# Reading a minibinder interface, mutation by mutation

The target is a plasmid stabilization protein from Hyphomicrobiales: MRSIRVSRTFNDQLNALLAYGEERFGRAVAEEKKTLVYAIIRDHLAWFPASHIRDPELGLHFYPVTHTPFTLVYDFDEAELRIHFVLHQRADRGSLDPGDVAW

The starting design is an 89-residue minibinder: QSYYELWGSPVSVRILEIDFKGKKYRIPIYHPSPEEEDVLKALEEWLKENGGSMKVLEVKSVSEASKYAPSLKNADPELLAYLEKLYNQ

Predicted starting complex, target first:
Amino acid sequence: MRSIRVSRTFNDQLNALLAYGEERFGRAVAEEKKTLVYAIIRDHLAWFPASHIRDPELGLHFYPVTHTPFTLVYDFDEAELRIHFVLHQRADRGSLDPGDVAW
Amino acid sequence: QSYYELWGSPVSVRILEIDFKGKKYRIPIYHPSPEEEDVLKALEEWLKENGGSMKVLEVKSVSEASKYAPSLKNADPELLAYLEKLYNQ
Repeated sequence: MRSIRVSRTFNDQLNALLAYGEERFGRAVAEEKKTLVYAIIRDHLAWFPASHIRDPELGLHFYPVTHTPFTLVYDFDEAELRIHFVLHQRADRGSLDPGDVAW
Repeated sequence: QSYYELWGSPVSVRILEIDFKGKKYRIPIYHPSPEEEDVLKALEEWLKENGGSMKVLEVKSVSEASKYAPSLKNADPELLAYLEKLYNQ
């Protein structure tokens, strides 16, 4: 199992998404999606990060979290899993710049 | 699915319970992709060939499943190597 590092950008993006979800759908729905995101990072990606789509131009992997509008954007090596961003369905495509991440 | 429908979509979580070499393992499955379903089928067949077994337990929520999140750190090396082979192909 890899150690897990999350960017400050990921934290800000997730918090904004969860605030929207809490306001629109209630706290219970937002908390469930939050728990799911972290559970997938801890219980799946930290062990098996190579099973998902890699963008060769960006050098990043994309994991769409089922039953959420979220996609996790990450890279990894043998020792570490690094979560760069969490994107929502409406914000994907050509706006992603790996250099915009803050750690 | 639309952005709003995905927020309202209920989460389906399963626990994969594996019996292998006299030990039990639990692995949370957070709604698998079609590719992961193929992984689970291959794993079930491999376990049968190697004297193990596998069953799926339904759980009520992600929070409940995460309480049982298994440690694969102490898993049988043969089982862990096969899981890594299946998932990291």

The site spans a helical face of the target, from Leu17 to Trp47, and loops carrying Phe48, Thr66 and His67. The binder meets it with helices 1, 3 and 4, strand 2 and several loops.

Every structure and binding outcome here comes from computation, not measurement. Mutations are always in the binder, and each mutant is built on and compared with the reference, the best design so far.

## Pro10→Ser and Tyr87→Gln

Should this mutant be considered a downgrade from the reference?

Result: Yes, a large predicted downgrade, with no reliable pose. Loop residue Pro10 only grazes target His67, while Tyr87 in helix 4 rests against target His44 and Phe48. Losing either proline's rigidity or the aromatic packing could be responsible.

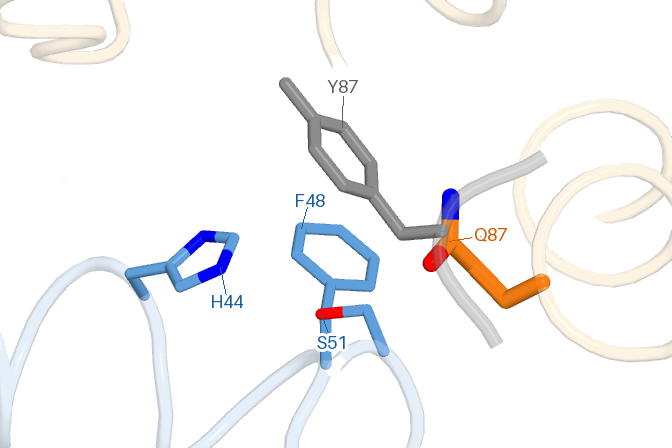
Tyr87→Gln, overlaid on the earlier pose near target His44, Phe48 and Ser51, with the old side chain gray, the new one orange and target residues blue. Throughout, dashed lines are the polar contacts of just the one model drawn; the description keeps to bonds found in a majority of the models.

## His31→Asn and Ser66→Gln

Does this mutant outperform the reference?

Result: Yes, it is predicted to, and becomes the reference. In its loop, His31 leans on target Thr66 and His67; the smaller Asn31 hydrogen-bonds with Thr66. Gln66 in helix 3 only skims target Ala39 and Arg42. The new bonds plausibly help, though neither mutation is tested alone.

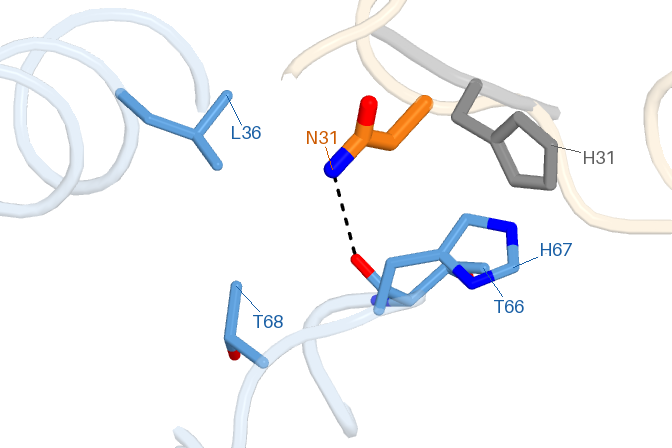
His31→Asn beside target Thr66 and His67.

## Ser9→Glu and Asn31→Phe

How should this mutant rank against the reference?

Result: Below it, in the prediction. Loop residue Glu9 keeps serine's backbone bond to target Lys33 and adds a hydrogen bond to target His67. Phe31 loses the bonds to target Thr66 and makes little contact, suggesting that this spot suits a small polar group.

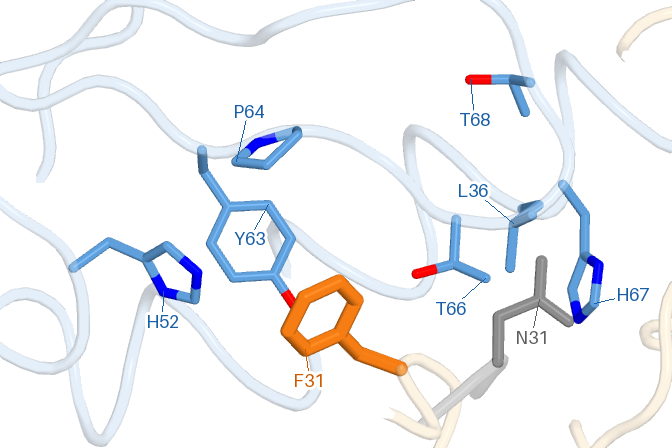
Asn31→Phe near target Tyr63, Thr66 and His67.

## Tyr30→Asp and Asn88→Phe

Would ordering this mutant give a better binder?

Result: No, a far worse one is predicted, and no dependable pose emerges. Loop residue Tyr30 covers target Leu36, Ala39 and Ile40 and hydrogen-bonds to target Asp43. Aspartate offers little nonpolar surface and could repel that acid. Asn88, near the binder's end, touches target Ala50, and its replacement may also contribute.

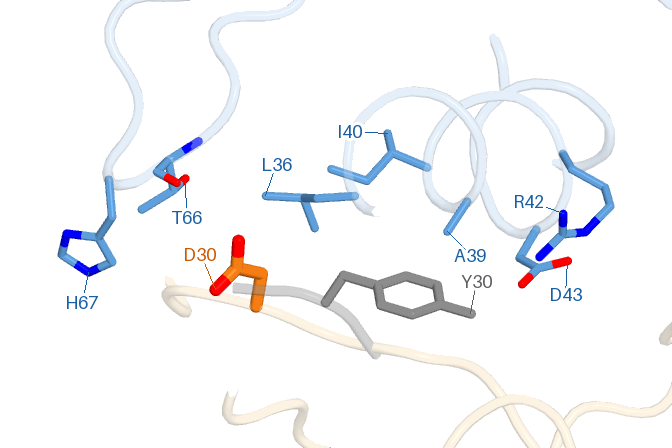
Tyr30→Asp, overlaid on the earlier pose near target Leu36, Ala39, Ile40 and Asp43.

## Ser9→Lys and Leu72→Gln

Is this pair likely to reinforce the interaction?

Result: No, it is predicted to undermine it. Lys9 keeps serine's contacts. Loop residue Leu72 lies against target Trp47 and Phe48, but Gln72 retains only Trp47. A polar amide is probably a poor partner for these rings.

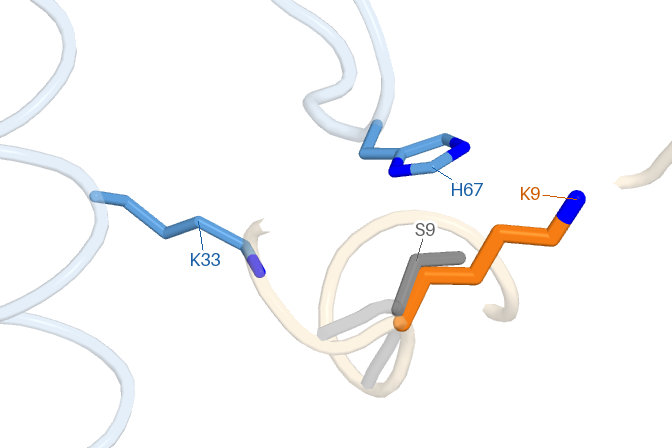
Ser9→Lys beside target Lys33 and His67.

## Ser9→Thr

Would this mutation help or hurt?

Result: Neither, according to the prediction. Threonine preserves the backbone bond to target Lys33 and the packing against target His67. A backbone bond needs no particular side chain, which may explain the tolerance.

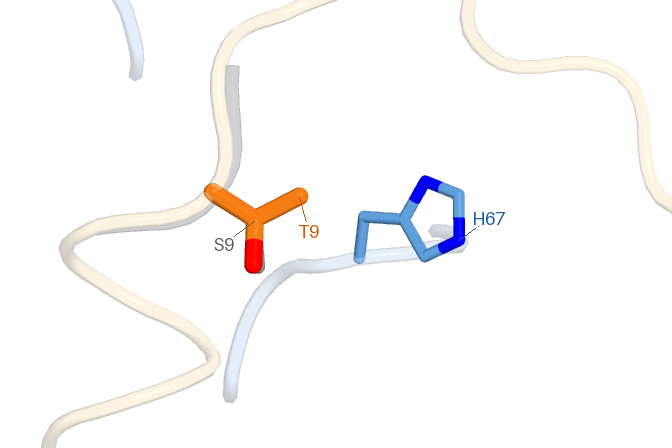
Ser9→Thr beside target His67.

## Trp7→His and Ser9→Lys

Is this mutant a step down from the reference?

Result: No, the predicted move is essentially lateral. In helix 1, His7 gives up tryptophan's packing on target Leu17 and Lys33 but still meets target Tyr20, Gly21, Phe25, Pro69 and Phe70. A new salt bridge from binder Glu5 to target Arg24 may compensate. Lys9 again keeps serine's contacts, and its tolerance here points toward Gln72 as the earlier liability.

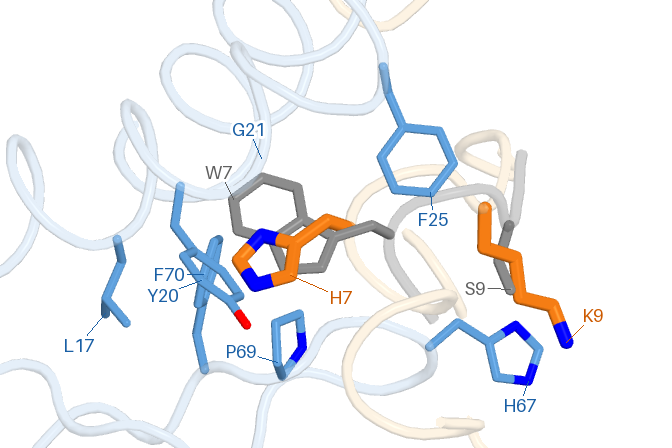
Trp7→His and Ser9→Lys near target Tyr20, Phe25, His67 and Phe70.

## Tyr30→Arg and Asn88→Tyr

Is it fair to say this mutant beats the reference?

Result: No, it is predicted to fall far short, without a trustworthy pose. Arginine could in principle pair with target Asp43, but probably cannot replace tyrosine's ring over target Leu36 and Ile40. A bulky residue also replaces Asn88 again, so the cause remains ambiguous.

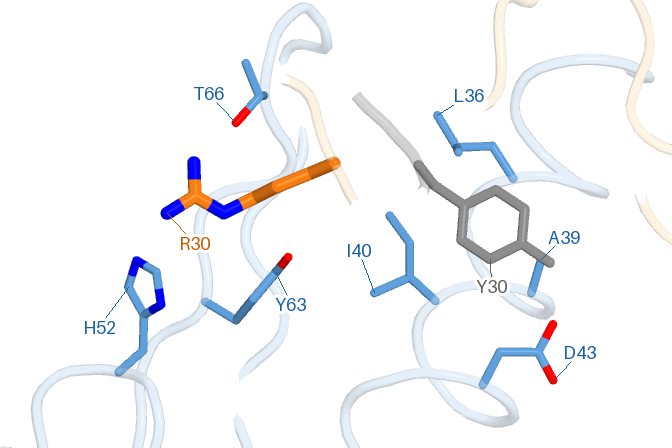
Tyr30→Arg, overlaid on the earlier pose near target Leu36, Ile40 and Asp43.

## Pro32→Asp

Where does this mutant stand against the reference?

Result: Above it in predicted binding, so it becomes the reference. Loop residue Pro32 hardly reaches target Thr66, whereas Asp32 packs against target His67 and hydrogen-bonds to it. Binder Ser9 and Pro10 also gain bonds to His67, and binder Asn31 shifts toward target Tyr63. This richer polar network likely explains the gain.

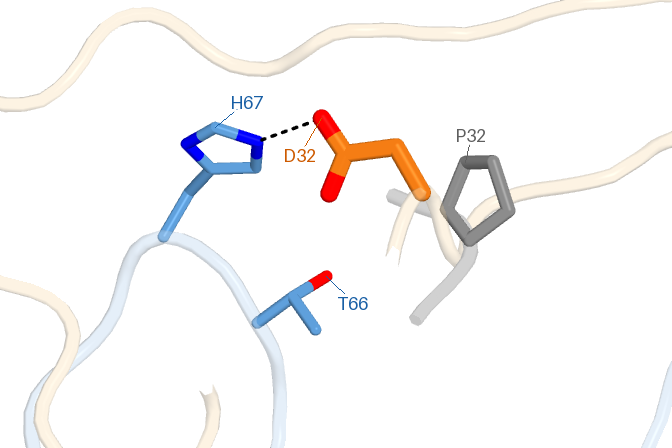
Pro32→Asp beside target Thr66 and His67.

## Pro28→Glu and Leu83→Val

Would choosing this mutant buy stronger binding?

Result: No, much weaker binding is predicted, and the pose is uncertain. Pro28 in strand 2 touches target Asp43, where glutamate risks repulsion. Leu83 in helix 4 touches target Phe48, which the shorter valine may not reach. Either could account for the loss.

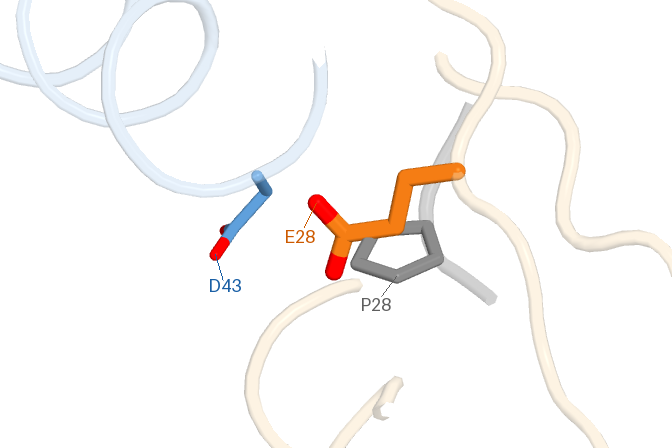
Pro28→Glu near target Asp43.

## Glu5→Arg and Asn88→Leu

Should we expect this pair to strengthen the interaction?

Result: No, it is predicted to stay as it is. Position 5 in helix 1 has no lasting target contact with either charge, and Leu88, like asparagine, only brushes target Ala50. Both seem peripheral.

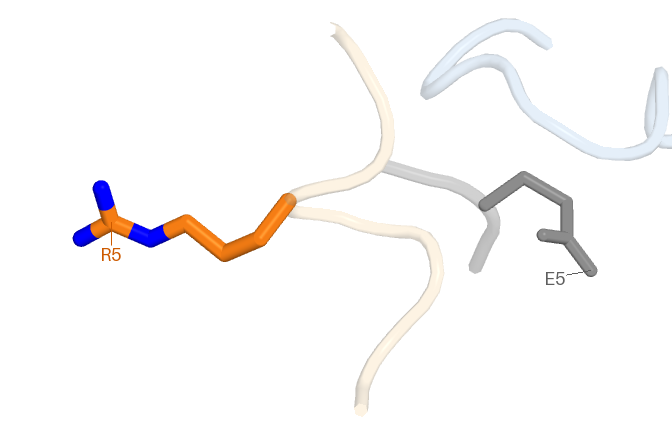
Glu5→Arg, with the old binder overlaid on the new pose and no target residue close enough to draw.

## Tyr30→Glu and Tyr87→Phe

Does this pair help or hurt?

Result: It hurts greatly in the prediction. Glu30 abandons target Leu36, Ala39, Ile40 and Asp43 for target Tyr63 and Thr66. Phe87 keeps target Phe48 but loses His44 and Ser51, and binder Asp32 loses target His67. Every Tyr30 replacement so far accompanies a large drop, which implicates that ring without isolating it.

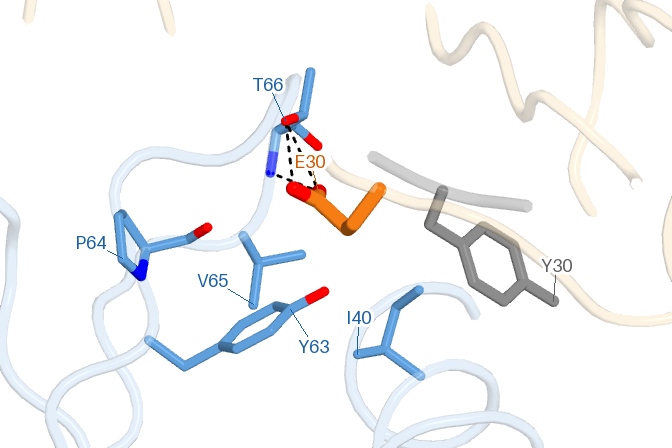
Tyr30→Glu near target Ile40, Tyr63 and Thr66, with the old binder overlaid on the new pose.

## Glu5→Gln and Lys73→Val

Does this mutant count as a downgrade?

Result: No, it is predicted to be about equal. Gln5 makes no stable target contact. Loop residue Val73 sits more closely against target Trp47 than lysine does, but binder Pro70 loses that ring, so the changes may cancel.

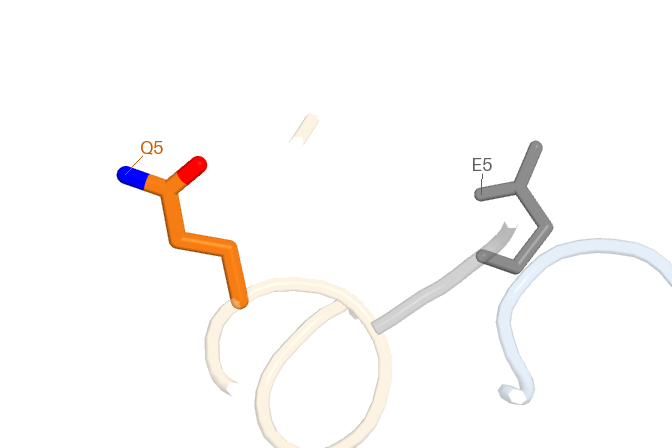
Glu5→Gln, with the old binder overlaid on the new pose and no target residue near enough to show.

## Leu6→Ile and Leu80→Met

Can we say this mutant outperforms the reference?

Result: No, predicted performance is on par. Ile6 in helix 1 firms up leucine's light contacts with target His67, Thr68 and Pro69. Met80 in helix 4 meets target Phe48 as leucine does. Both swaps preserve nonpolar character, which may be enough.

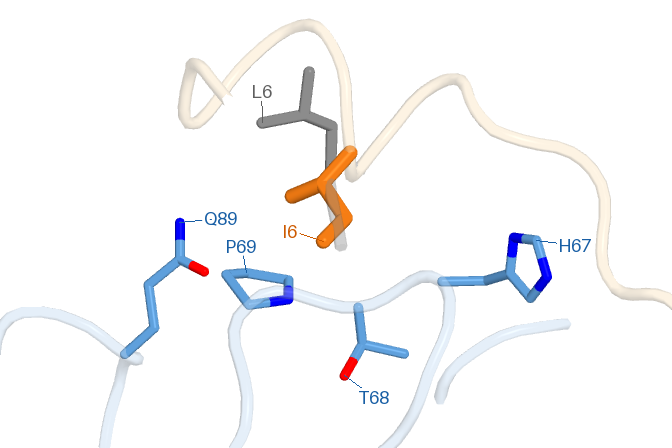
Leu6→Ile beside target His67, Thr68 and Pro69.

## Leu6→Ile and Ala69→Glu

How does this mutant rank against the reference?

Result: Level with it, by prediction. Ile6 makes the same closer contacts, again with no evident benefit. Loop residue Ala69 grazes target Arg42 and Asp43, while Glu69 engages neither, forming no lasting salt bridge with the arginine.

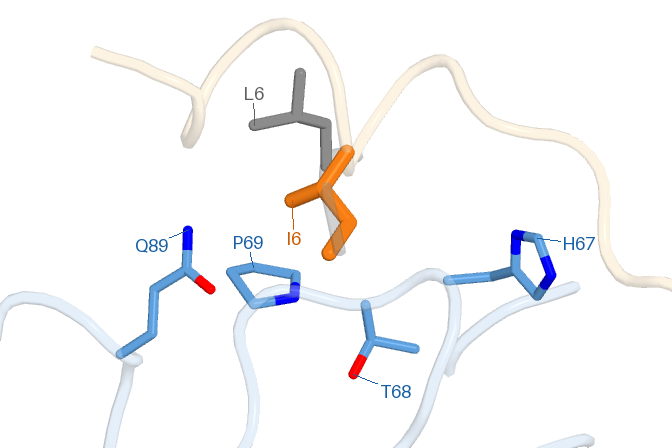
Leu6→Ile near target His67, Thr68, Pro69 and Gln89.

## Tyr4→His and Val62→Glu

Would ordering this mutant get us a better binder?

Result: No, a worse one is expected. His4 in helix 1 gains a contact with target Phe25. In helix 3, Val62 packs against target Thr35 and Leu36, but Glu62 keeps only Thr35. Placing a charge by this nonpolar patch is the likelier cost.

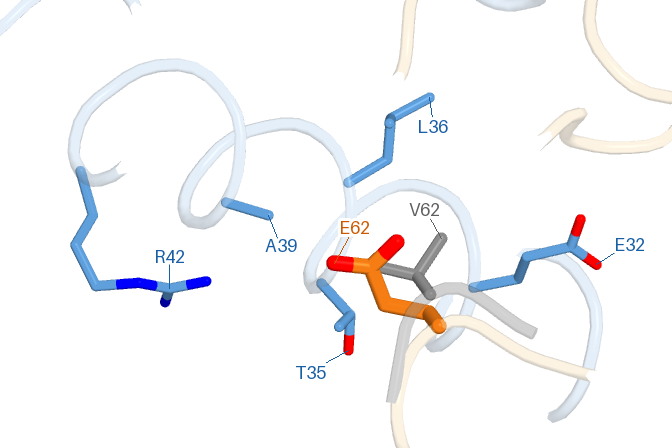
Val62→Glu near target Glu32, Thr35 and Leu36.

## Glu5→Tyr

Is this mutation likely to reinforce the interaction?

Result: No, the prediction leaves it about the same. Neighboring binder residues Tyr3 and Tyr4 gain some packing, but Tyr5, like glutamate, finds no consistent target partner. This position seems indifferent to side-chain chemistry.

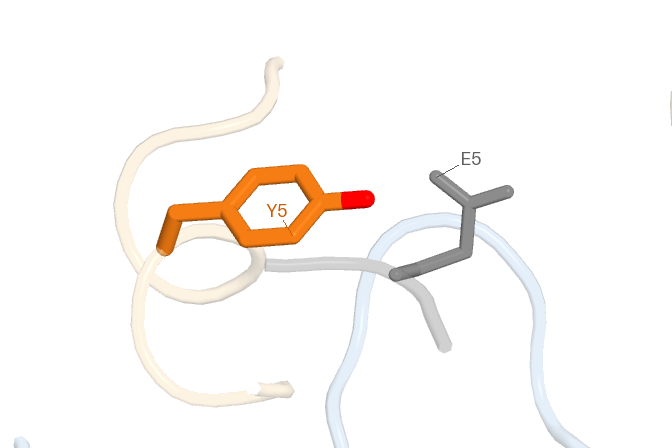
Glu5→Tyr, with the old binder overlaid on the new pose and no target residue within drawing range.

## Arg26→Tyr and Ala69→Gly

Would this pair help or hurt?

Result: It is predicted to help, and becomes the reference. Neither arginine nor tyrosine at position 26 in strand 2 holds a target contact, and Gly69 merely skims target Asp43. The contacts do not explain the gain, and neither mutation can take sole credit.

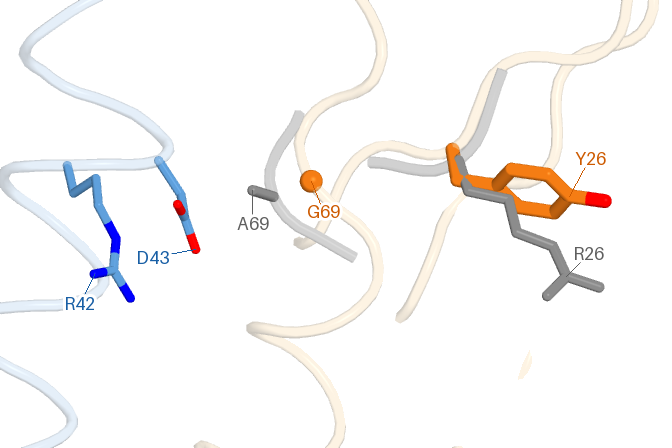
Ala69→Gly and Arg26→Tyr, with target Arg42 and Asp43.

## What this target wants from a binder

The best design carries Arg26→Tyr, His31→Asn, Pro32→Asp, Ser66→Gln and Ala69→Gly. It has a confidently modelled interface and is predicted to bind far better than the start: QSYYELWGSPVSVRILEIDFKGKKYYIPIYNDSPEEEDVLKALEEWLKENGGSMKVLEVKSVSEAQKYGPSLKNADPELLAYLEKLYNQ

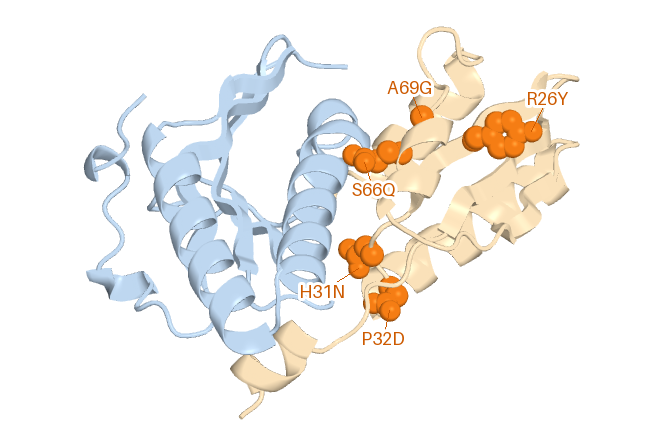
The final complex, with the target pale blue, the binder pale orange and side chains that differ from the start as orange spheres.

The predictions favor nonpolar cover over three target patches. Binder Tyr30 and Val62 cover the helix around target Leu36, with tyrosine also bonding to target Asp43. Binder Leu72, Leu80, Leu83 and Tyr87 gather around target Phe48. Binder Trp7 sits among target Tyr20, Phe25 and Phe70, although histidine is tolerated there in one paired mutant.

Near target Tyr63, Thr66 and His67, they favor small hydrogen-bonding side chains: binder Asn31 and especially Asp32, the only gain traced to a single mutation. Binder position 5 accepts varied chemistry, and position 9 takes serine or threonine.

They argue against charges at binder positions 28, 30 and 62, glutamine at 72, a bulky ring at 31, and replacing Pro10, Leu83 or Tyr87. Each warning comes from paired mutations, so the individual costs remain inferred.